# Designing a minibinder for an Rrf2 family regulator

The target is a bacterial Rrf2 family transcriptional regulator.

Target sequence: MKVRRESKYGLLGLIFLAQQAPGRVVGLKEIAARQGLPEHFLAKIFPKFVRYRLVRAYRGATRGYALARAPEHIKLREILEAIEGPEVTNQCFFWGSECDVTNPCPVHCRWREIRPWITDILERTTLQELILKQLMVNEVTGKERGPADSPAAPARIGEQASGSP

Starting minibinder sequence: MDKEMLKLAKQFYKVMFMIERLKTSEDFSIEKLIDLLIEFLKLQKMMKKYKKKNPELTKKEIGEIFDKAYEEAKKEMQ

Modelled complex:
């Protein structure tokens, strides 16, 4: 599905960029290589991120992109709207802005069940939160037991587990 | 049975199910959130396409078609 891939690749590319040192300019080739993403999808999406002021484009010898705002100030809603357009979060897709809440049809009612949660997660989730949640997932799958590993665990059961793989 | 609406209703049910899992589960992950957003965007596209292909259908008619399709989708996906 073409839409699914573009949205996923755009988000992953932006997460990678946000994990770099503030202000670091990164070319699409590097983003694509480091994330295992198709460069041509990134080339279609990143201009949209520039238009929505999520990234800045740089030309010349340091050609590439840098994050335009701090990750804690970039909401997931802004990212999704940059990729898919502003209507993605705020309308009934059958009737658009003319949806009549006083006489809803069955599709409207079921949409109302989904919409509050989608709106909430898009407004509450920042790019910084996505980075942090990725780190939490890695901790659960790879390092949850920290002090239980080989030699460092016995000496200072919680203290030195922080530094070792 | 309207086959396009059945596909749409199945997708709608899938998105509802994914939301409920994320709301009630401790297994939240970035990958699962991305998957949900992808399926949600697919649903939006399918809704737009259906309305564009059926501009003559009234709100009541679409609702009746959706209800039948949604009940069938629920049975098939349980």

All structures and binding changes here are computed, not measured.

## 1. D35->M and L41->W

What happens with D35->M and L41->W in the binder's second helix? The variant is predicted to weaken binding. L41 lies against the target's L80, E84 and V88, whereas W41 only grazes target V3 in this pose. Position 35 has no stable partner before or after. Losing the leucine's contacts may be the cost, and the starting design remains the baseline.

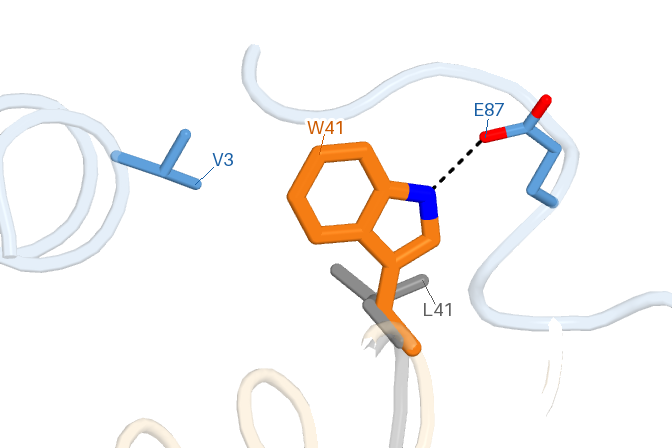
L41->W near target V3 and E87, with the old binder overlaid on the new pose, the old side chain gray, the new one orange and target residues blue. Throughout, dashed lines are the polar contacts of just the one model drawn; the text counts only contacts that most of the models share.

## 2. M16->F and Y70->R

How does the binder fare with M16->F in helix 1 and Y70->R in helix 3? Together they are predicted to strengthen binding greatly. M16 touches target E113 and I114, while F16 meets R110, W111 and I114, a surface that plausibly suits a flat, nonpolar ring. R70 keeps little of the tyrosine's contact with target R110.

The pose also shifts: binder F12 leaves R110 and I114 for F93 and V107, and binder Y13 reaches V107. Neither mutation can take sole credit, and both enter the baseline.

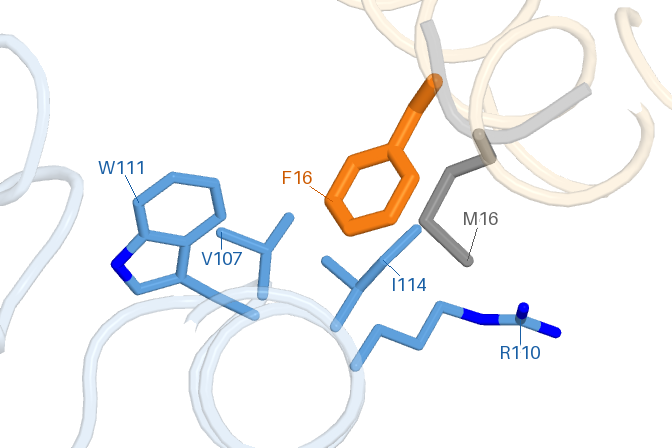
M16->F with target V107, R110, W111 and I114, the old binder overlaid on the new pose.

## 3. L33->I and L41->I

Does it matter if helix 2 receives L33->I and L41->I? The pair is computed to be unfavorable. Position 33 still touches target W117 and I121, and position 41 still touches E84 and V88, so these contacts do not explain the result. Elsewhere, binder F16 loses target W111, and binder E20 approaches the like-charged target E113. Both leucines stay.

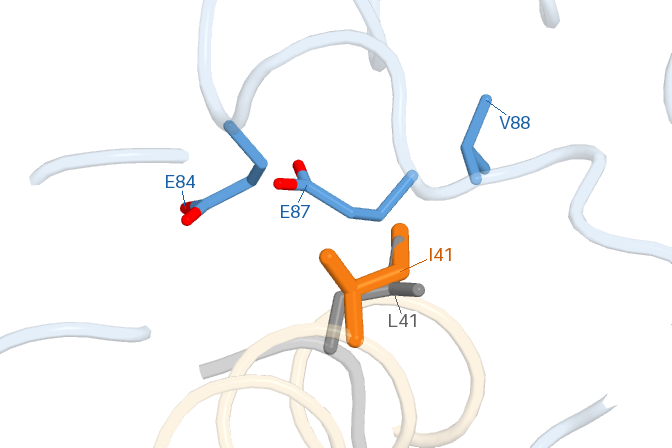
L41->I beside target E84, E87 and V88.

## 4. I30->L and I38->F

What about I30->L and I38->F in the same helix? This variant is predicted to be neutral. F38 keeps the isoleucine's target partners, S7 and L80, and adds K8 and L11. L30 trades target L76 and L130 for T125 and K133, while binder I34 loses L11. Gains and losses may cancel, and the baseline stands.

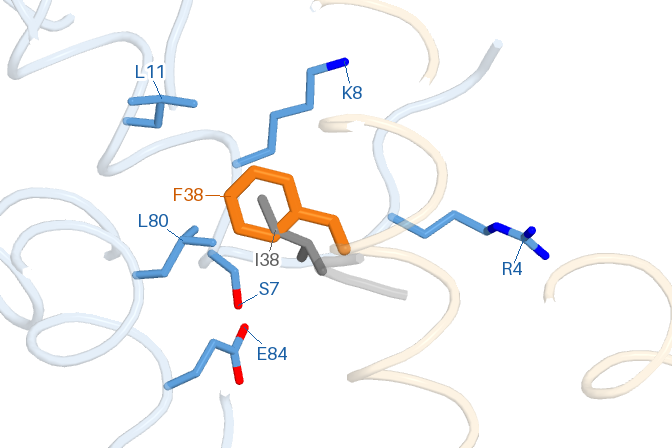
I38->F among target R4, S7, K8, L11, L80 and E84.

## 5. I19->E and F40->G

What follows from I19->E in helix 1 and F40->G in helix 2? Binding is predicted to weaken sharply. I19 rests on target I114, but E19 merely brushes W117 and I121. Glycine has no side chain to replace F40 against target F93 and W111, and it also tends to destabilize helices. Lost hydrophobic contact at either site could be responsible, and neither mutation is kept.

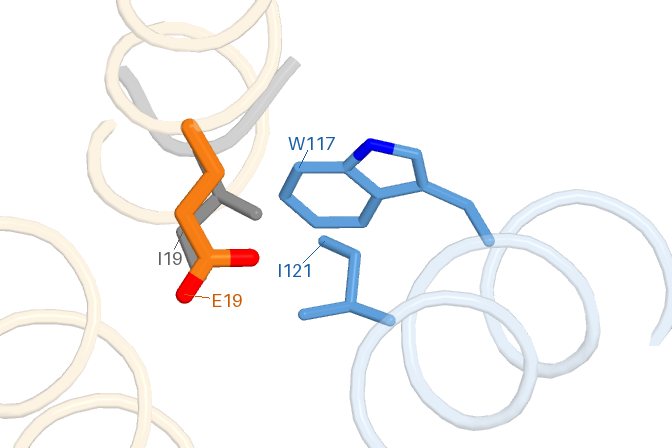
I19->E near target W117 and I121, the old binder overlaid on the new pose.

## 6. K23->R and G63->L

Do K23->R in helix 1 and G63->L in helix 3 make a difference? They are predicted to leave binding about the same. Arginine, long and positive like lysine, keeps the contact with target W117. L63 reaches target P106, where glycine has no lasting partner, but the added contact brings no evident net gain. The baseline is unchanged.

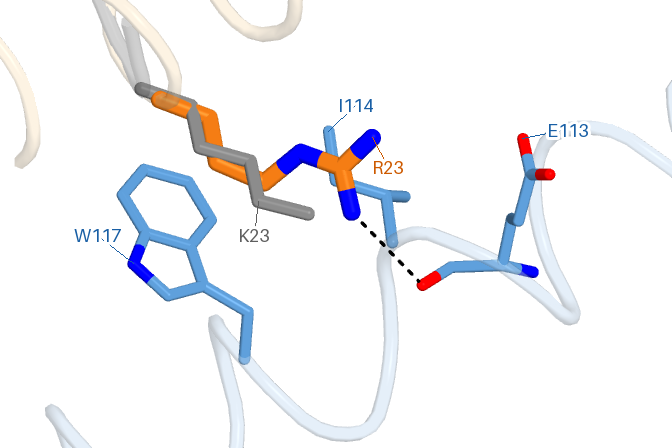
K23->R alongside target E113, I114 and W117.

## 7. F16->E and K42->I

How does the interface respond to F16->E in helix 1 with K42->I in helix 2? The combination is predicted to be deleterious. E16 forms a salt bridge with target R110 but gives up the ring's contacts with W111 and I114, and binder E20 loses its own bridge to R110. I42 sits against target R4, which lysine hardly reaches. Nonpolar surface has probably been spent merely to relocate a salt bridge, and the variant is set aside.

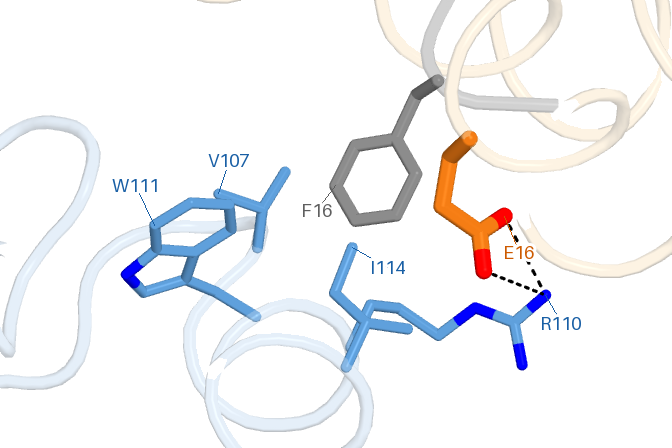
F16->E with target V107, R110, W111 and I114.

## 8. F12->L and F16->I

What do F12->L and F16->I do in helix 1? Their combined effect is predicted to be neutral. L12 loses target F93 and only skims V107. I16 keeps target R110 and exchanges W111 and I114 for V107, while binder F17 also reaches R110. Nonpolar side chains apparently suffice here without being aromatic, though the baseline retains both phenylalanines.

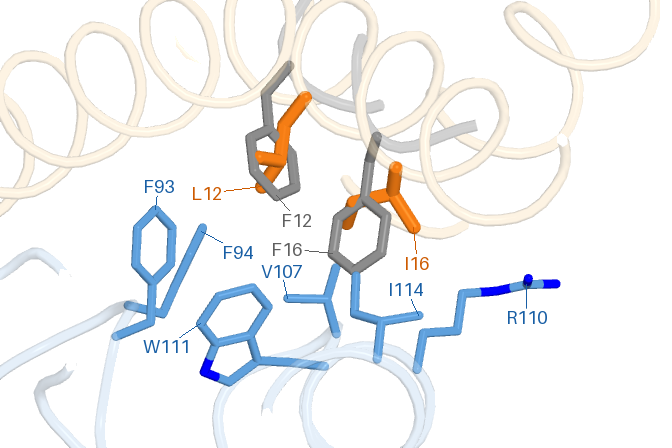
F16->I and F12->L facing target F93, F94, V107, R110, W111 and I114.

## 9. F16->Y and L41->Y

Where do two tyrosines, F16->Y and L41->Y, leave the design? Binding is computed to be essentially unchanged. Y16 keeps target R110 and I114, loses W111 and hydrogen-bonds to E113. Y41 preserves the contacts with target E84 and V88 and bonds to the V88 backbone. Binder E20, however, loses its salt bridge to R110. New hydrogen bonds must also repay the cost of displacing water, which may limit their value. The baseline holds.

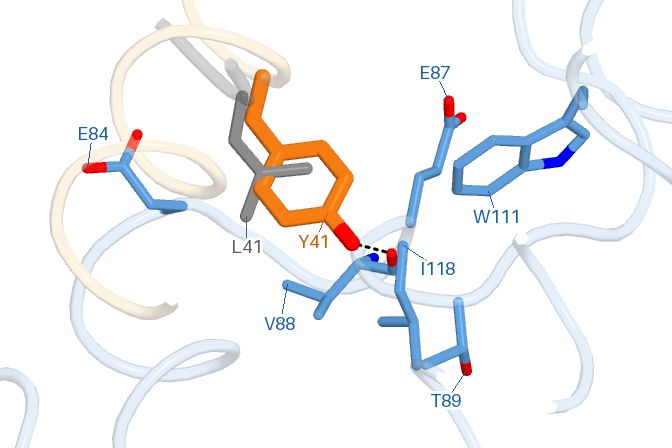
L41->Y among target E84, E87, V88, T89, W111 and I118.

## 10. K10->E and F40->R

What comes of K10->E in helix 1 and F40->R in helix 2? The variant is predicted to be neutral. Position 10 stays clear of the target. R40 loses target W111 but still lies along F93, and it hydrogen-bonds to the backbone of V88, C92 and F93. Unlike glycine, arginine may compensate for the missing ring by engaging this target loop. Neither mutation is carried forward.

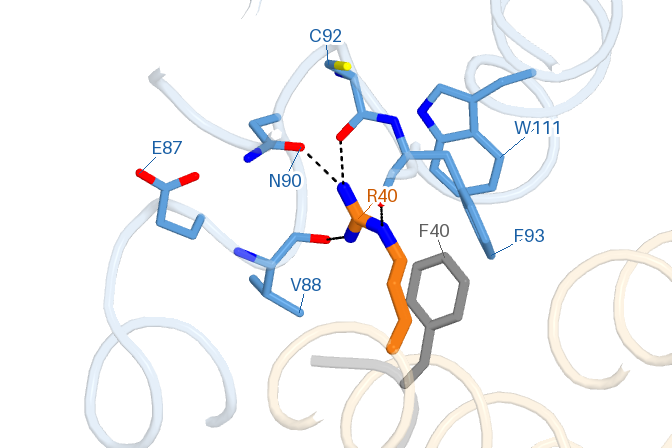
F40->R near target E87, V88, N90, C92, F93 and W111.

## 11. L41->W and K42->Q

What happens when L41->W is paired with its neighbor K42->Q? This is predicted to strengthen binding. W41 keeps the leucine's contacts with target E84 and V88 and extends to the hydrophobic L80 and L122. Where K42 scarcely meets target R4, Q42 lies against it and hydrogen-bonds to its backbone, as well as to S7 and E84.

The same tryptophan misses this patch in variant 1, so its fit seems to depend on the pose or the accompanying mutations. Both changes join the baseline.

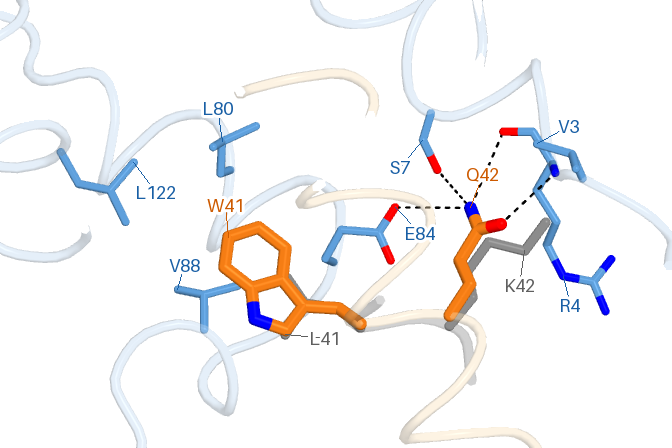
L41->W and K42->Q with target V3, R4, S7, L80, E84, V88 and L122.

## 12. I30->L and I38->F

How do I30->L and I38->F behave on this baseline? The pair is again predicted to be neutral. I38 touches only target S7, while F38 also covers K8, L80, I83 and E84. L30 has just a loose hold on target L76, I121, T125 and L130, where I30 sits firmly against L76, L130 and K133. Binder Q42 also loses its bond to E84. These losses may offset the ring's wider reach, and the baseline stays.

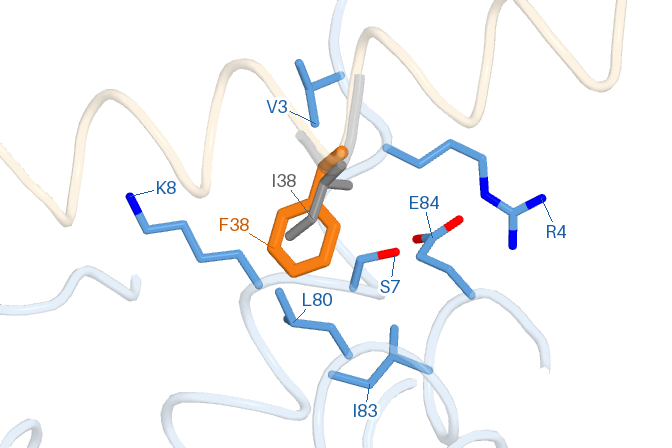
I38->F among target V3, R4, S7, K8, L80, I83 and E84.

## 13. I38->F and G63->H

And if I38->F comes with G63->H in helix 3? The variant is computed to be favorable. F38 again spreads from target S7 to K8, L80, I83 and E84. Whereas glycine only grazes target P106, H63 rests against C105 and P106 and hydrogen-bonds to the P104 backbone. Binder Q42 loses its bonds to R4 and E84.

The difference from variant 12 could reflect adding H63, keeping I30, or both. F38 and H63 enter the baseline.

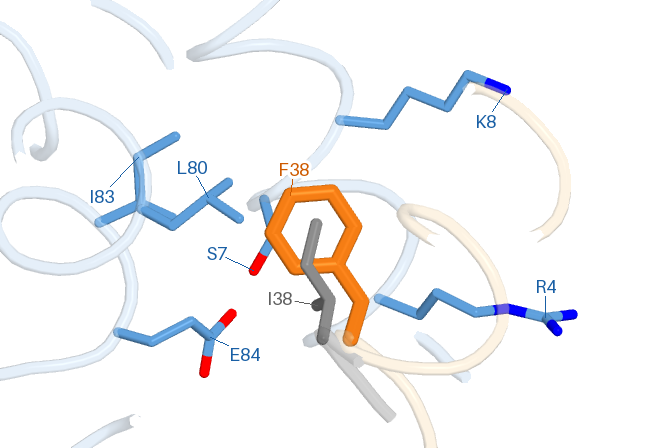
I38->F beside target R4, S7, K8, L80, I83 and E84.

## 14. E20->S and F38->K

What is the effect of E20->S in helix 1 and F38->K in helix 2? They are predicted to be deleterious. S20 cannot replace the glutamate's salt bridge with target R110 and only brushes I114. K38 retains only S7 of the ring's target partners, and it brings a positive charge toward target R4 and K8. Either change could account for the loss, so the baseline is retained.

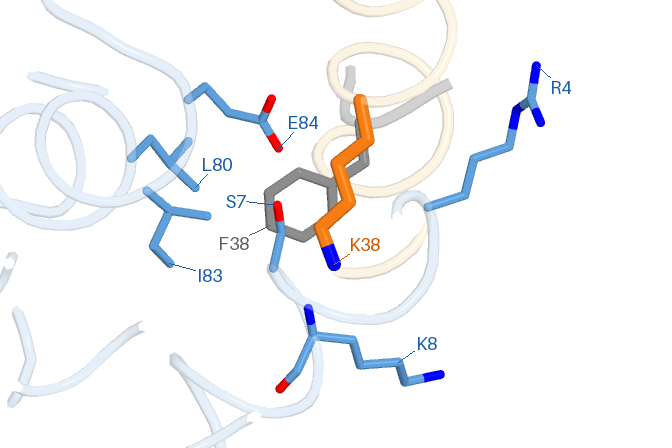
F38->K near target R4, S7, K8, L80, I83 and E84.

## 15. F12->H and L33->E

What results from F12->H in helix 1 and L33->E in helix 2? This variant is predicted to weaken binding substantially. H12 keeps target F93 but loses V107. E33 gains a salt bridge with target R124, yet its charged side chain still lies against the hydrophobic W117 and I121. Binder E20 also loses its bridge to R110. Polar groups on nonpolar surfaces are a likely cause, and neither mutation is adopted.

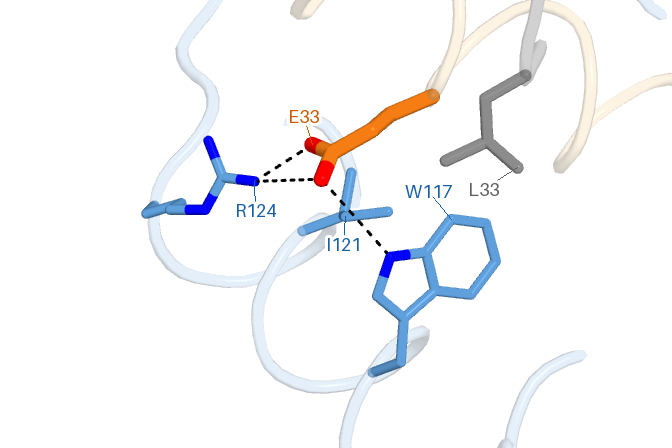
L33->E with target W117, I121 and R124.

## What this target wants from a binder

The best design is variant 13, carrying M16->F, I38->F, L41->W, K42->Q, G63->H and Y70->R. It is predicted to bind far more strongly than the starting design, with a confidently modelled interface.

Final sequence: MDKEMLKLAKQFYKVFFMIERLKTSEDFSIEKLIDLLFEFWQLQKMMKKYKKKNPELTKKEIHEIFDKAREEAKKEMQ

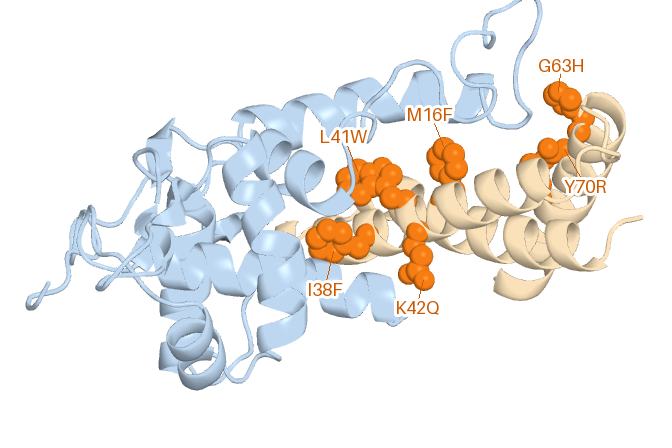
The final complex, with the target pale blue, the binder pale orange and side chains that differ from the start as orange spheres.

Because mutations come in pairs, individual preferences are inferences. In helix 1, the predictions favor nonpolar side chains at binder positions 12 and 16, facing target F93, V107, R110, W111 and I114, with binder E20 pairing with R110.

In helix 2, they favor I30 near target L76 and L130, L33 against W117 and I121, and the rings of F38 and W41 around target L80 and E84, accompanied by an uncharged, polar Q42. Position 40 appears to need a substantial side chain against target F93, either phenylalanine or a backbone-bonding arginine. In helix 3, they favor H63, which combines ring contact with a backbone hydrogen bond at the target's P104 to P106 loop.

The predictions argue against glycine at binder position 40, paired isoleucines at 33 and 41, and charged replacements at 16, 19, 33 and 38, even when these create a salt bridge.